# Binder edits against a Streptomyces DUF2867 domain-containing protein

The target was a DUF2867 domain-containing protein from Streptomyces.

Target sequence: MPLSRALPVHRTAVDPAGAHYASAFAAPVAGLPPLSPEAWARIVFEGAPVALQRCLYAAWRGGLGLRLGPRGARRHVLGWPITATGPGSITLEARSPLLTARNVIRTGGSLVTWSTFVHVTGRTGRAVWASAAPLHHQTVPLLLKRATREVAARA

Starting minibinder: EEEEEEEEDDDSRRERYIPYFYRAMKELLDELDKVYSSQDDDFTEEDREEIAKIKERLSELVDIAKSLI

Predicted complex (target, then binder):
């Protein structure tokens, strides 16, 4: 059996908690060094190749209209404002006239979980997010898988 | 003193954002093509297969968005 270079990422259930859209993706992290939720978020977003970081930032700002801050700021992760932190979680939240998006990275139970919650405004916001959601579903596993490889290499 | 927030109806939102959405997705497709072609990153062959699928879906969105302008 080859050594795992990418841990399996799977979509898991999440309570929408009133959001118009909710999703969650989890990666097993048993056997990896323990990291804080913020460290995971930094590796997932800011550890990605620079060209992909530029793509993500542009898609969020240009495609979704999200009001992001500077990519390198301490109170942001790749431009997403950090709006909450806890021992097992970090919340990244940004707003636009079309929607509000909240990304929560949780650690615990030998998993790292990336949950996303979206509230849309009007039919236009709903249509824009519905168009973007399939890309989100494809991109999150890619980024989580790469992040777990990076963390495993640090071991 | 608070500024009065102007309420924007959905038709005004669509007229403002669909062209920008199209342009942003087209630019994203161009940049993702560079990521796909790059050899100085840590993506595996499996990752490039997934990036190719993302590119295909994005191309479909670009076409749809263009048709709405």
């Amino acid at each position: 059996m080859p050594l795992s270079r990418a841990l399996p990422v799977h979509r898991t259930a999440v309570d929408p908690a009133g959001a118009h859209y909710a999703s969650a993706f989890a990666a097993p992290v048993a056997g990896l060094p323990p990291l804080s939720p913020e460290a995971w978020a930094r590796i997932v977003f800011e550890g990605a190749p620079v060209a992909l970081q530029r793509c993500l930032y542009a898609a969020w700002r240009g495609g979704l209209g999200l009001r992001l801050g500077p990519r390198g700021a301490r109170r942001h992760v790749l431009g997403w404002p950090i709006t909450a932190t806890g021992p097992g979680s970090i919340t990244l939240e940004a707003r636009s006239p079309l929607l509000t998006a909240r990304n929560v990275i949780r650690t615990g139970g030998s998993l790292v979980t990336w949950s996303t919650f979206v509230h849309v405004t009007g039919r236009t916001g709903r249509a824009v997010w519905a168009s973007a959601a399939p890309l989100h579903h494809q991109t999150v596993p890619l980024l989580l898988k790469r992040a777990t490889r990076e963390v495993a290499a640090r071991a | 003193e608070e500024e009065e927030e102007e309420e924007e109806d959905d038709d005004s939102r669509r007229e403002r954002y669909i062209p920008y959405f199209y342009r942003a997705m087209k630019e994203l497709l161009d940049e993702l093509d560079k990521v796909y072609s790059s050899q100085d990153d840590d993506f595996t062959e499996e990752d490039r297969e997934e990036i190719a699928k993302i590119k295909e879906r994005l191309s479909e969105l670009v076409d749809i968005a263009k048709s709405l302008i």

All structures and binding outcomes here were predicted by computation, not measured.

## Y17V/R57W

Y17V/R57W was predicted to be strongly unfavorable for binding, so the starting design remained the incumbent. Binder Tyr17 had rested against target Pro97 and Leu98, while binder Arg57 lay across target Pro134 and Leu135 and hydrogen-bonded to Gln138. The variant could not be placed reliably, and either edit might have been responsible.

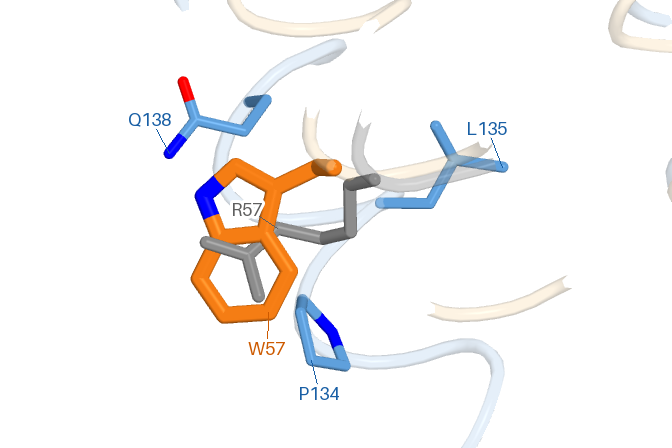
R57W beside target Pro134, Leu135 and Gln138, with the old side chain gray, the new one orange and target residues blue. Here and below, any dashes link polar atoms that lie close in one sampled model; the text follows the consensus of the predictions, so the two can differ.

## F21Y/R57E/V62I

The short version for F21Y/R57E/V62I: much worse predicted binding. Binder Phe21 had touched target Gly63 and Val128, whereas binder Val62 had no steady partner. The added hydroxyl at position 21 or the charge reversal at 57 may have hurt, but no dependable complex emerged to show how.

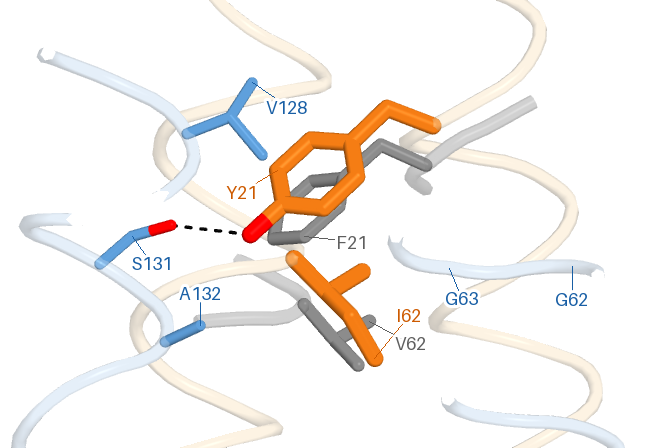
F21Y and V62I, shown with target Gly62, Gly63, Val128 and Ser131.

## E50Q/L58I

Introduced into the binder, E50Q/L58I left predicted affinity about the same and was not kept. Unlike the glutamate, binder Gln50 steadily touched target Gln138 and Leu142, hydrogen-bonding to the former's backbone. Binder Ile58 preserved contact with target Leu135. The added contacts brought no clear benefit.

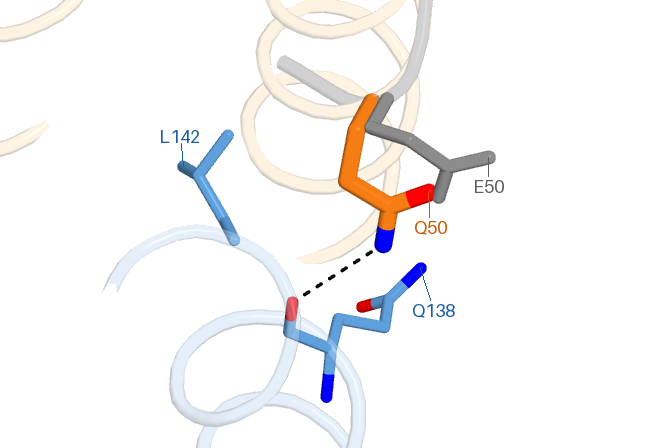
E50Q beside target Gln138 and Leu142.

## R14L/Y17L/E50F

R14L/Y17L/E50F was computed to be highly unfavorable for binding. It replaced binder Arg14, which had leaned on target Thr124, and yielded no trustworthy structure. Both aliphatic replacements of binder Tyr17 had now accompanied large losses, suggesting, without isolating the cause, that the ring mattered.

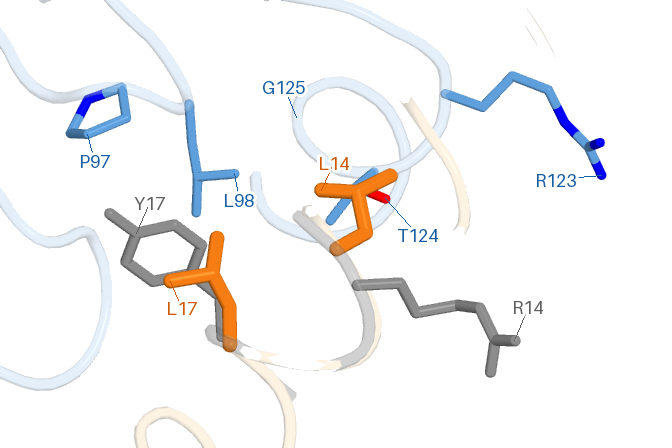
R14L and Y17L overlaid on the incumbent's pose, near target Pro97, Leu98 and Thr124.

## R14H/D47N

For R14H/D47N, the prediction was worse binding. Binder Asp47 had touched target Leu142 and formed salt bridges with Lys145 and Arg149. Neutral asparagine cannot form those bridges, a plausible cost, although the pose was uncertain and binder Arg14 changed too.

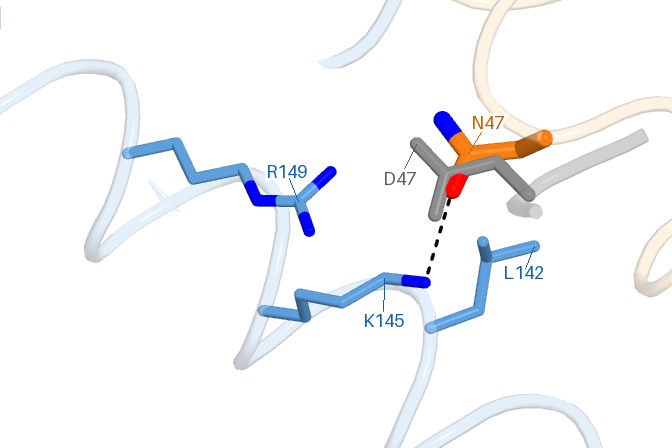
D47N beside target Leu142, Lys145 and Arg149.

## F21M/E31K/R57K

With F21M/E31K/R57K, modelled affinity was compromised. Binder Met21 held target Val128 but lost Gly63, and binder Lys31 only grazed target Cys55. Binder Lys57 stayed against the same patch as the arginine without its hydrogen bond to target Gln138. Binder Asp10 also lost its bond to target Thr124, so several small losses may have added up.

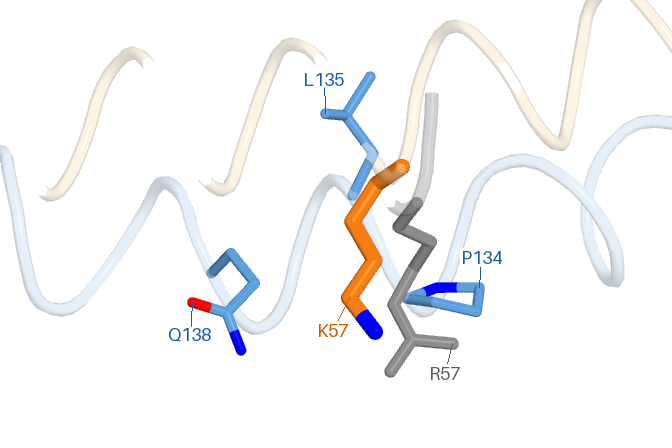
R57K beside target Pro134, Leu135 and Gln138.

## D10W/F21E/L58V

D10W/F21E/L58V was unfavorable for predicted binding. Binder Trp10 gave up the hydrogen bond to target Thr124 and found no stable replacement, while binder Val58 still reached target Leu135. Binder Glu21 merely brushed target Gly62 and Gly63; a carboxylate probably suits that uncharged surface poorly.

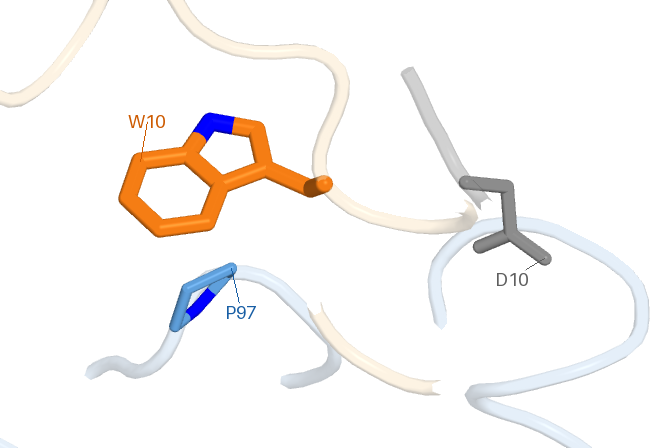
D10W near target Pro97, with the old binder overlaid on the new pose.

## R14L/M25K/F43E

The short version for R14L/M25K/F43E: far worse expected binding. Binder Met25 had touched target Ala59, and Phe43, in the loop between the binder's helices, had nestled against target Pro49, Leu142 and Arg146. No reliable complex was obtained, but charging two hydrophobic contact residues was plausibly costly.

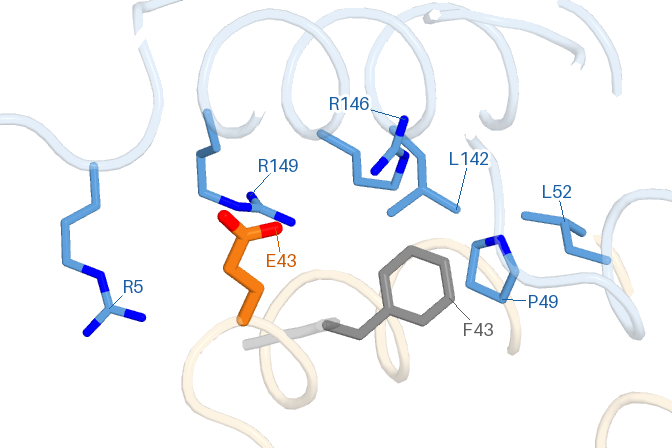
F43E overlaid on the incumbent's pose, near target Pro49, Leu52, Leu142 and Arg146.

## D47Y/R57F

D47Y/R57F lowered the computed affinity. Binder Tyr47 lay against target Leu142, Lys145 and Arg146 but forfeited the aspartate's salt bridges. Binder Phe57 lost target Leu135 and the hydrogen bond to Gln138, and binder Asp42 disengaged from target Arg146 and Arg149. Aromatic packing apparently did not repay the lost polar interactions.

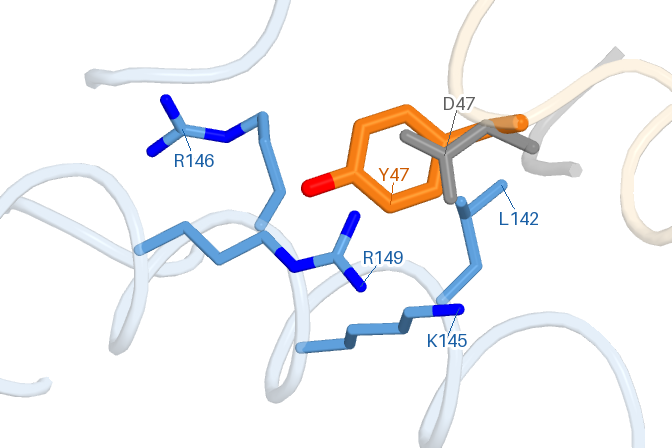
D47Y beside target Leu142, Lys145, Arg146 and Arg149.

## L28M/D42E

L28M/D42E was predicted to be favorable for binding, and this design became the incumbent. Where the leucine had touched only target Cys55, binder Met28 also reached target Ala58 and Ala59. Binder Glu42 retained the salt bridge to target Arg146 and the backbone hydrogen bond to Arg149, while adding Pro49. Both longer side chains seemed to extend coverage while preserving chemistry, though neither was tested alone. Binder Tyr17 also gained contacts with target Gly63 and Val128.

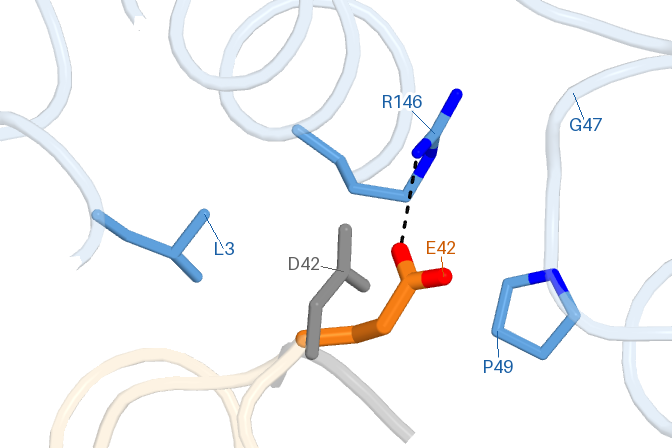
D42E beside target Gly47, Pro49 and Arg146.

## A24V/E31L/I54M

For A24V/E31L/I54M, the prediction was better binding, and all three edits were carried forward. Binder Val24 remained against target Gly62, binder Leu31 added target Ala51 to Arg54 and Cys55, and binder Met54 reached beyond target Gln138 to Thr139. Broader nonpolar packing may explain the gain, which came even though binder Tyr17 lost its new contacts.

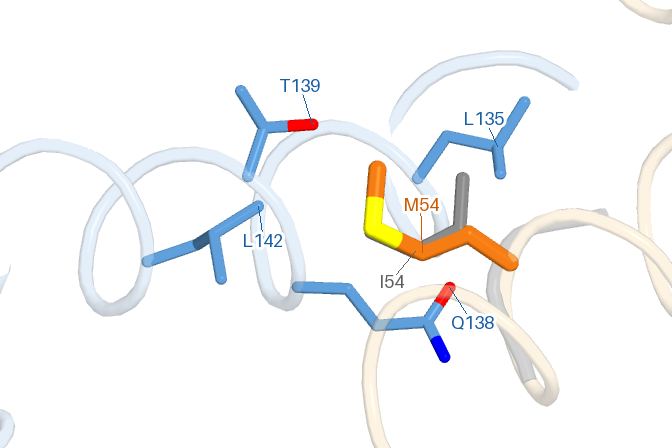
I54M beside target Leu135, Gln138, Thr139 and Leu142.

## E50T/I69L

Introduced into the incumbent, E50T/I69L roughly conserved predicted affinity and was not adopted. Binder Thr50 traded the glutamate's hydrogen bond to target Gln138 for contact with Leu142, perhaps an even exchange. Binder position 69 had no steady target contact before or after.

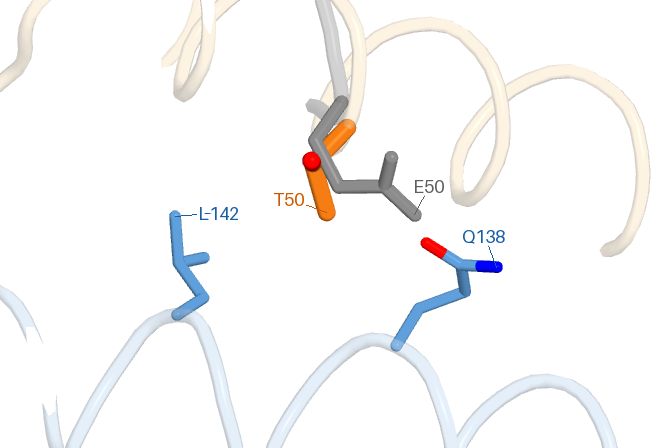
E50T beside target Gln138 and Leu142.

## L32M/F43Y/L58V

L32M/F43Y/L58V was modelled as strongly unfavorable for binding. Binder Tyr43 kept target Pro49 but lost Leu52, Leu142 and Arg146, and neighboring binder Glu42 lost its salt bridge. Binder Met32 only skimmed target Cys55, while binder Val58 met target Leu135. The contacts pointed to a poorly accommodated hydroxyl at position 43, though that edit was not isolated.

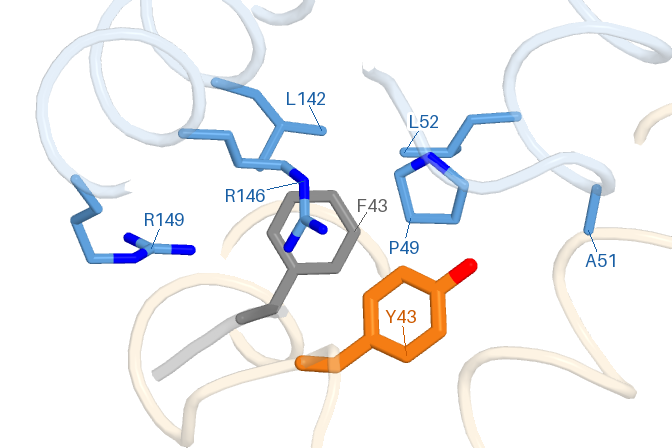
F43Y beside target Pro49, Leu52, Leu142 and Arg146.

## L32F/K53L

The short version for L32F/K53L: much weaker predicted binding. Binder Leu32 had lightly touched target Leu52 and Cys55, and binder Lys53 had grazed target Gln138. Such marginal contacts did not explain so large a loss, and the variant had no credible pose to inspect.

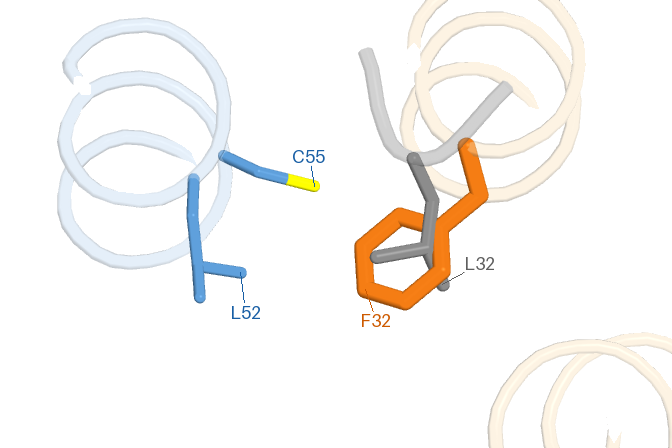
L32F beside target Leu52 and Cys55.

## Y17F/F21Q/R57M

Y17F/F21Q/R57M improved the modelled affinity and produced the new incumbent. Binder Phe17 settled against target Leu98, Thr124 and Val128, whereas the tyrosine had been left without steady contact. Binder Gln21 kept touching target Gly63 and added hydrogen bonds to the backbone of target Gly62 and Gly63. Glycines leave their backbone accessible, which probably suits an amide. Binder Met57 covered target Pro134, Leu135 and Gln138 without the arginine's hydrogen bond, so that bond was dispensable in this combination.

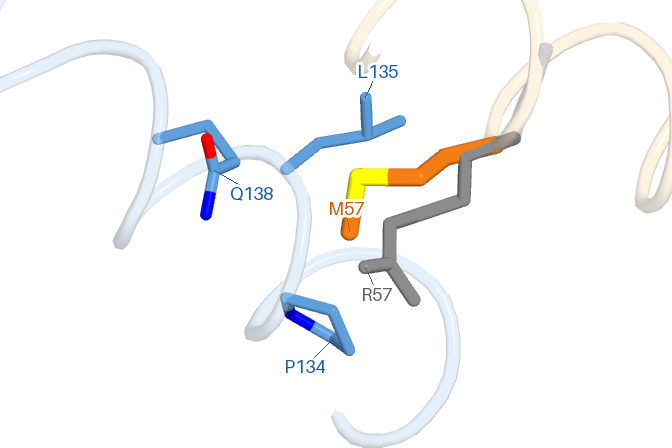
R57M beside target Pro134, Leu135 and Gln138.

## Q21Y/V24Y/M28W

Q21Y/V24Y/M28W was predicted to be highly unfavorable for binding and was dropped. Binder Tyr21 exchanged the glycine backbone bonds for one to target Ser131, binder Tyr24 stayed on target Gly62, and binder Trp28 swapped target Cys55 for Leu135. Binder Tyr20, Leu31 and Phe43 each lost contact with a target residue, suggesting that the bulky rings shifted the fit.

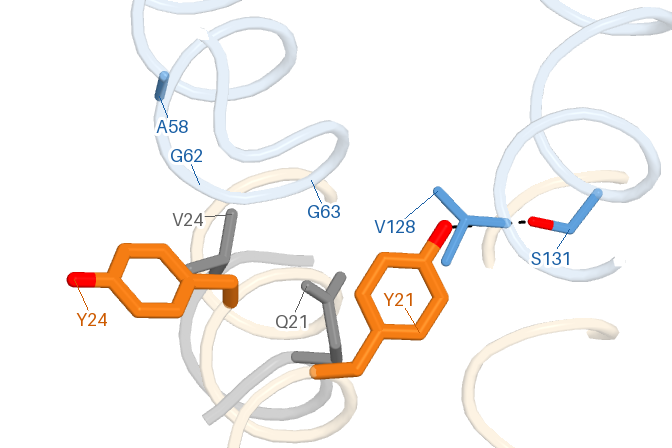
Q21Y and V24Y beside target Gly62, Gly63, Val128 and Ser131.

## Y17F/F21Q/A24V/L28M/E31L/D42E/I54M/R57M

The best design overall combined these eight edits and was predicted to bind far better than the start, with a confidently modelled interface.

Final sequence: EEEEEEEEDDDSRRERFIPYQYRVMKEMLDLLDKVYSSQDDEFTEEDREEIAKMKEMLSELVDIAKSLI

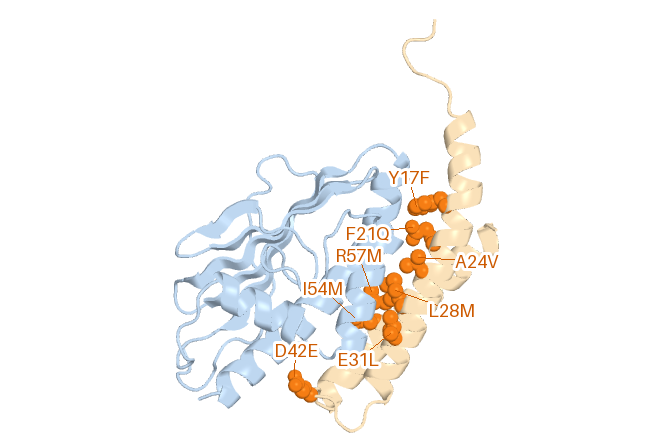
The whole final complex, with the target pale blue, the binder pale orange and side chains that differ from the start as orange spheres.

Along the binder's first helix, the predictions favored an aromatic ring at position 17 against target Leu98, Thr124 and Val128, and a neutral amide at 21 for the backbone of target Gly62 and Gly63. Moderately sized nonpolar residues, binder Val24, Met28 and Leu31, suited the target surface from Arg54 to Gly62.

In the loop and second helix, they favored binder Phe43 against target Pro49, Leu52 and Leu142, flanked by acids at binder positions 42, 46 and 47 pairing with target Lys145, Arg146 and Arg149. Flexible binder Met54 and Met57 covered the target helix from Pro134 to Thr139, while new contacts from binder position 50 brought no clear gain.

The predictions disfavored binders with aliphatic residues at 17, tyrosine or glutamate at 21 or 43, no acid at 47, aromatics at 57, or large rings at 24 and 28. Every design combined edits, so each single-position preference remains an inference.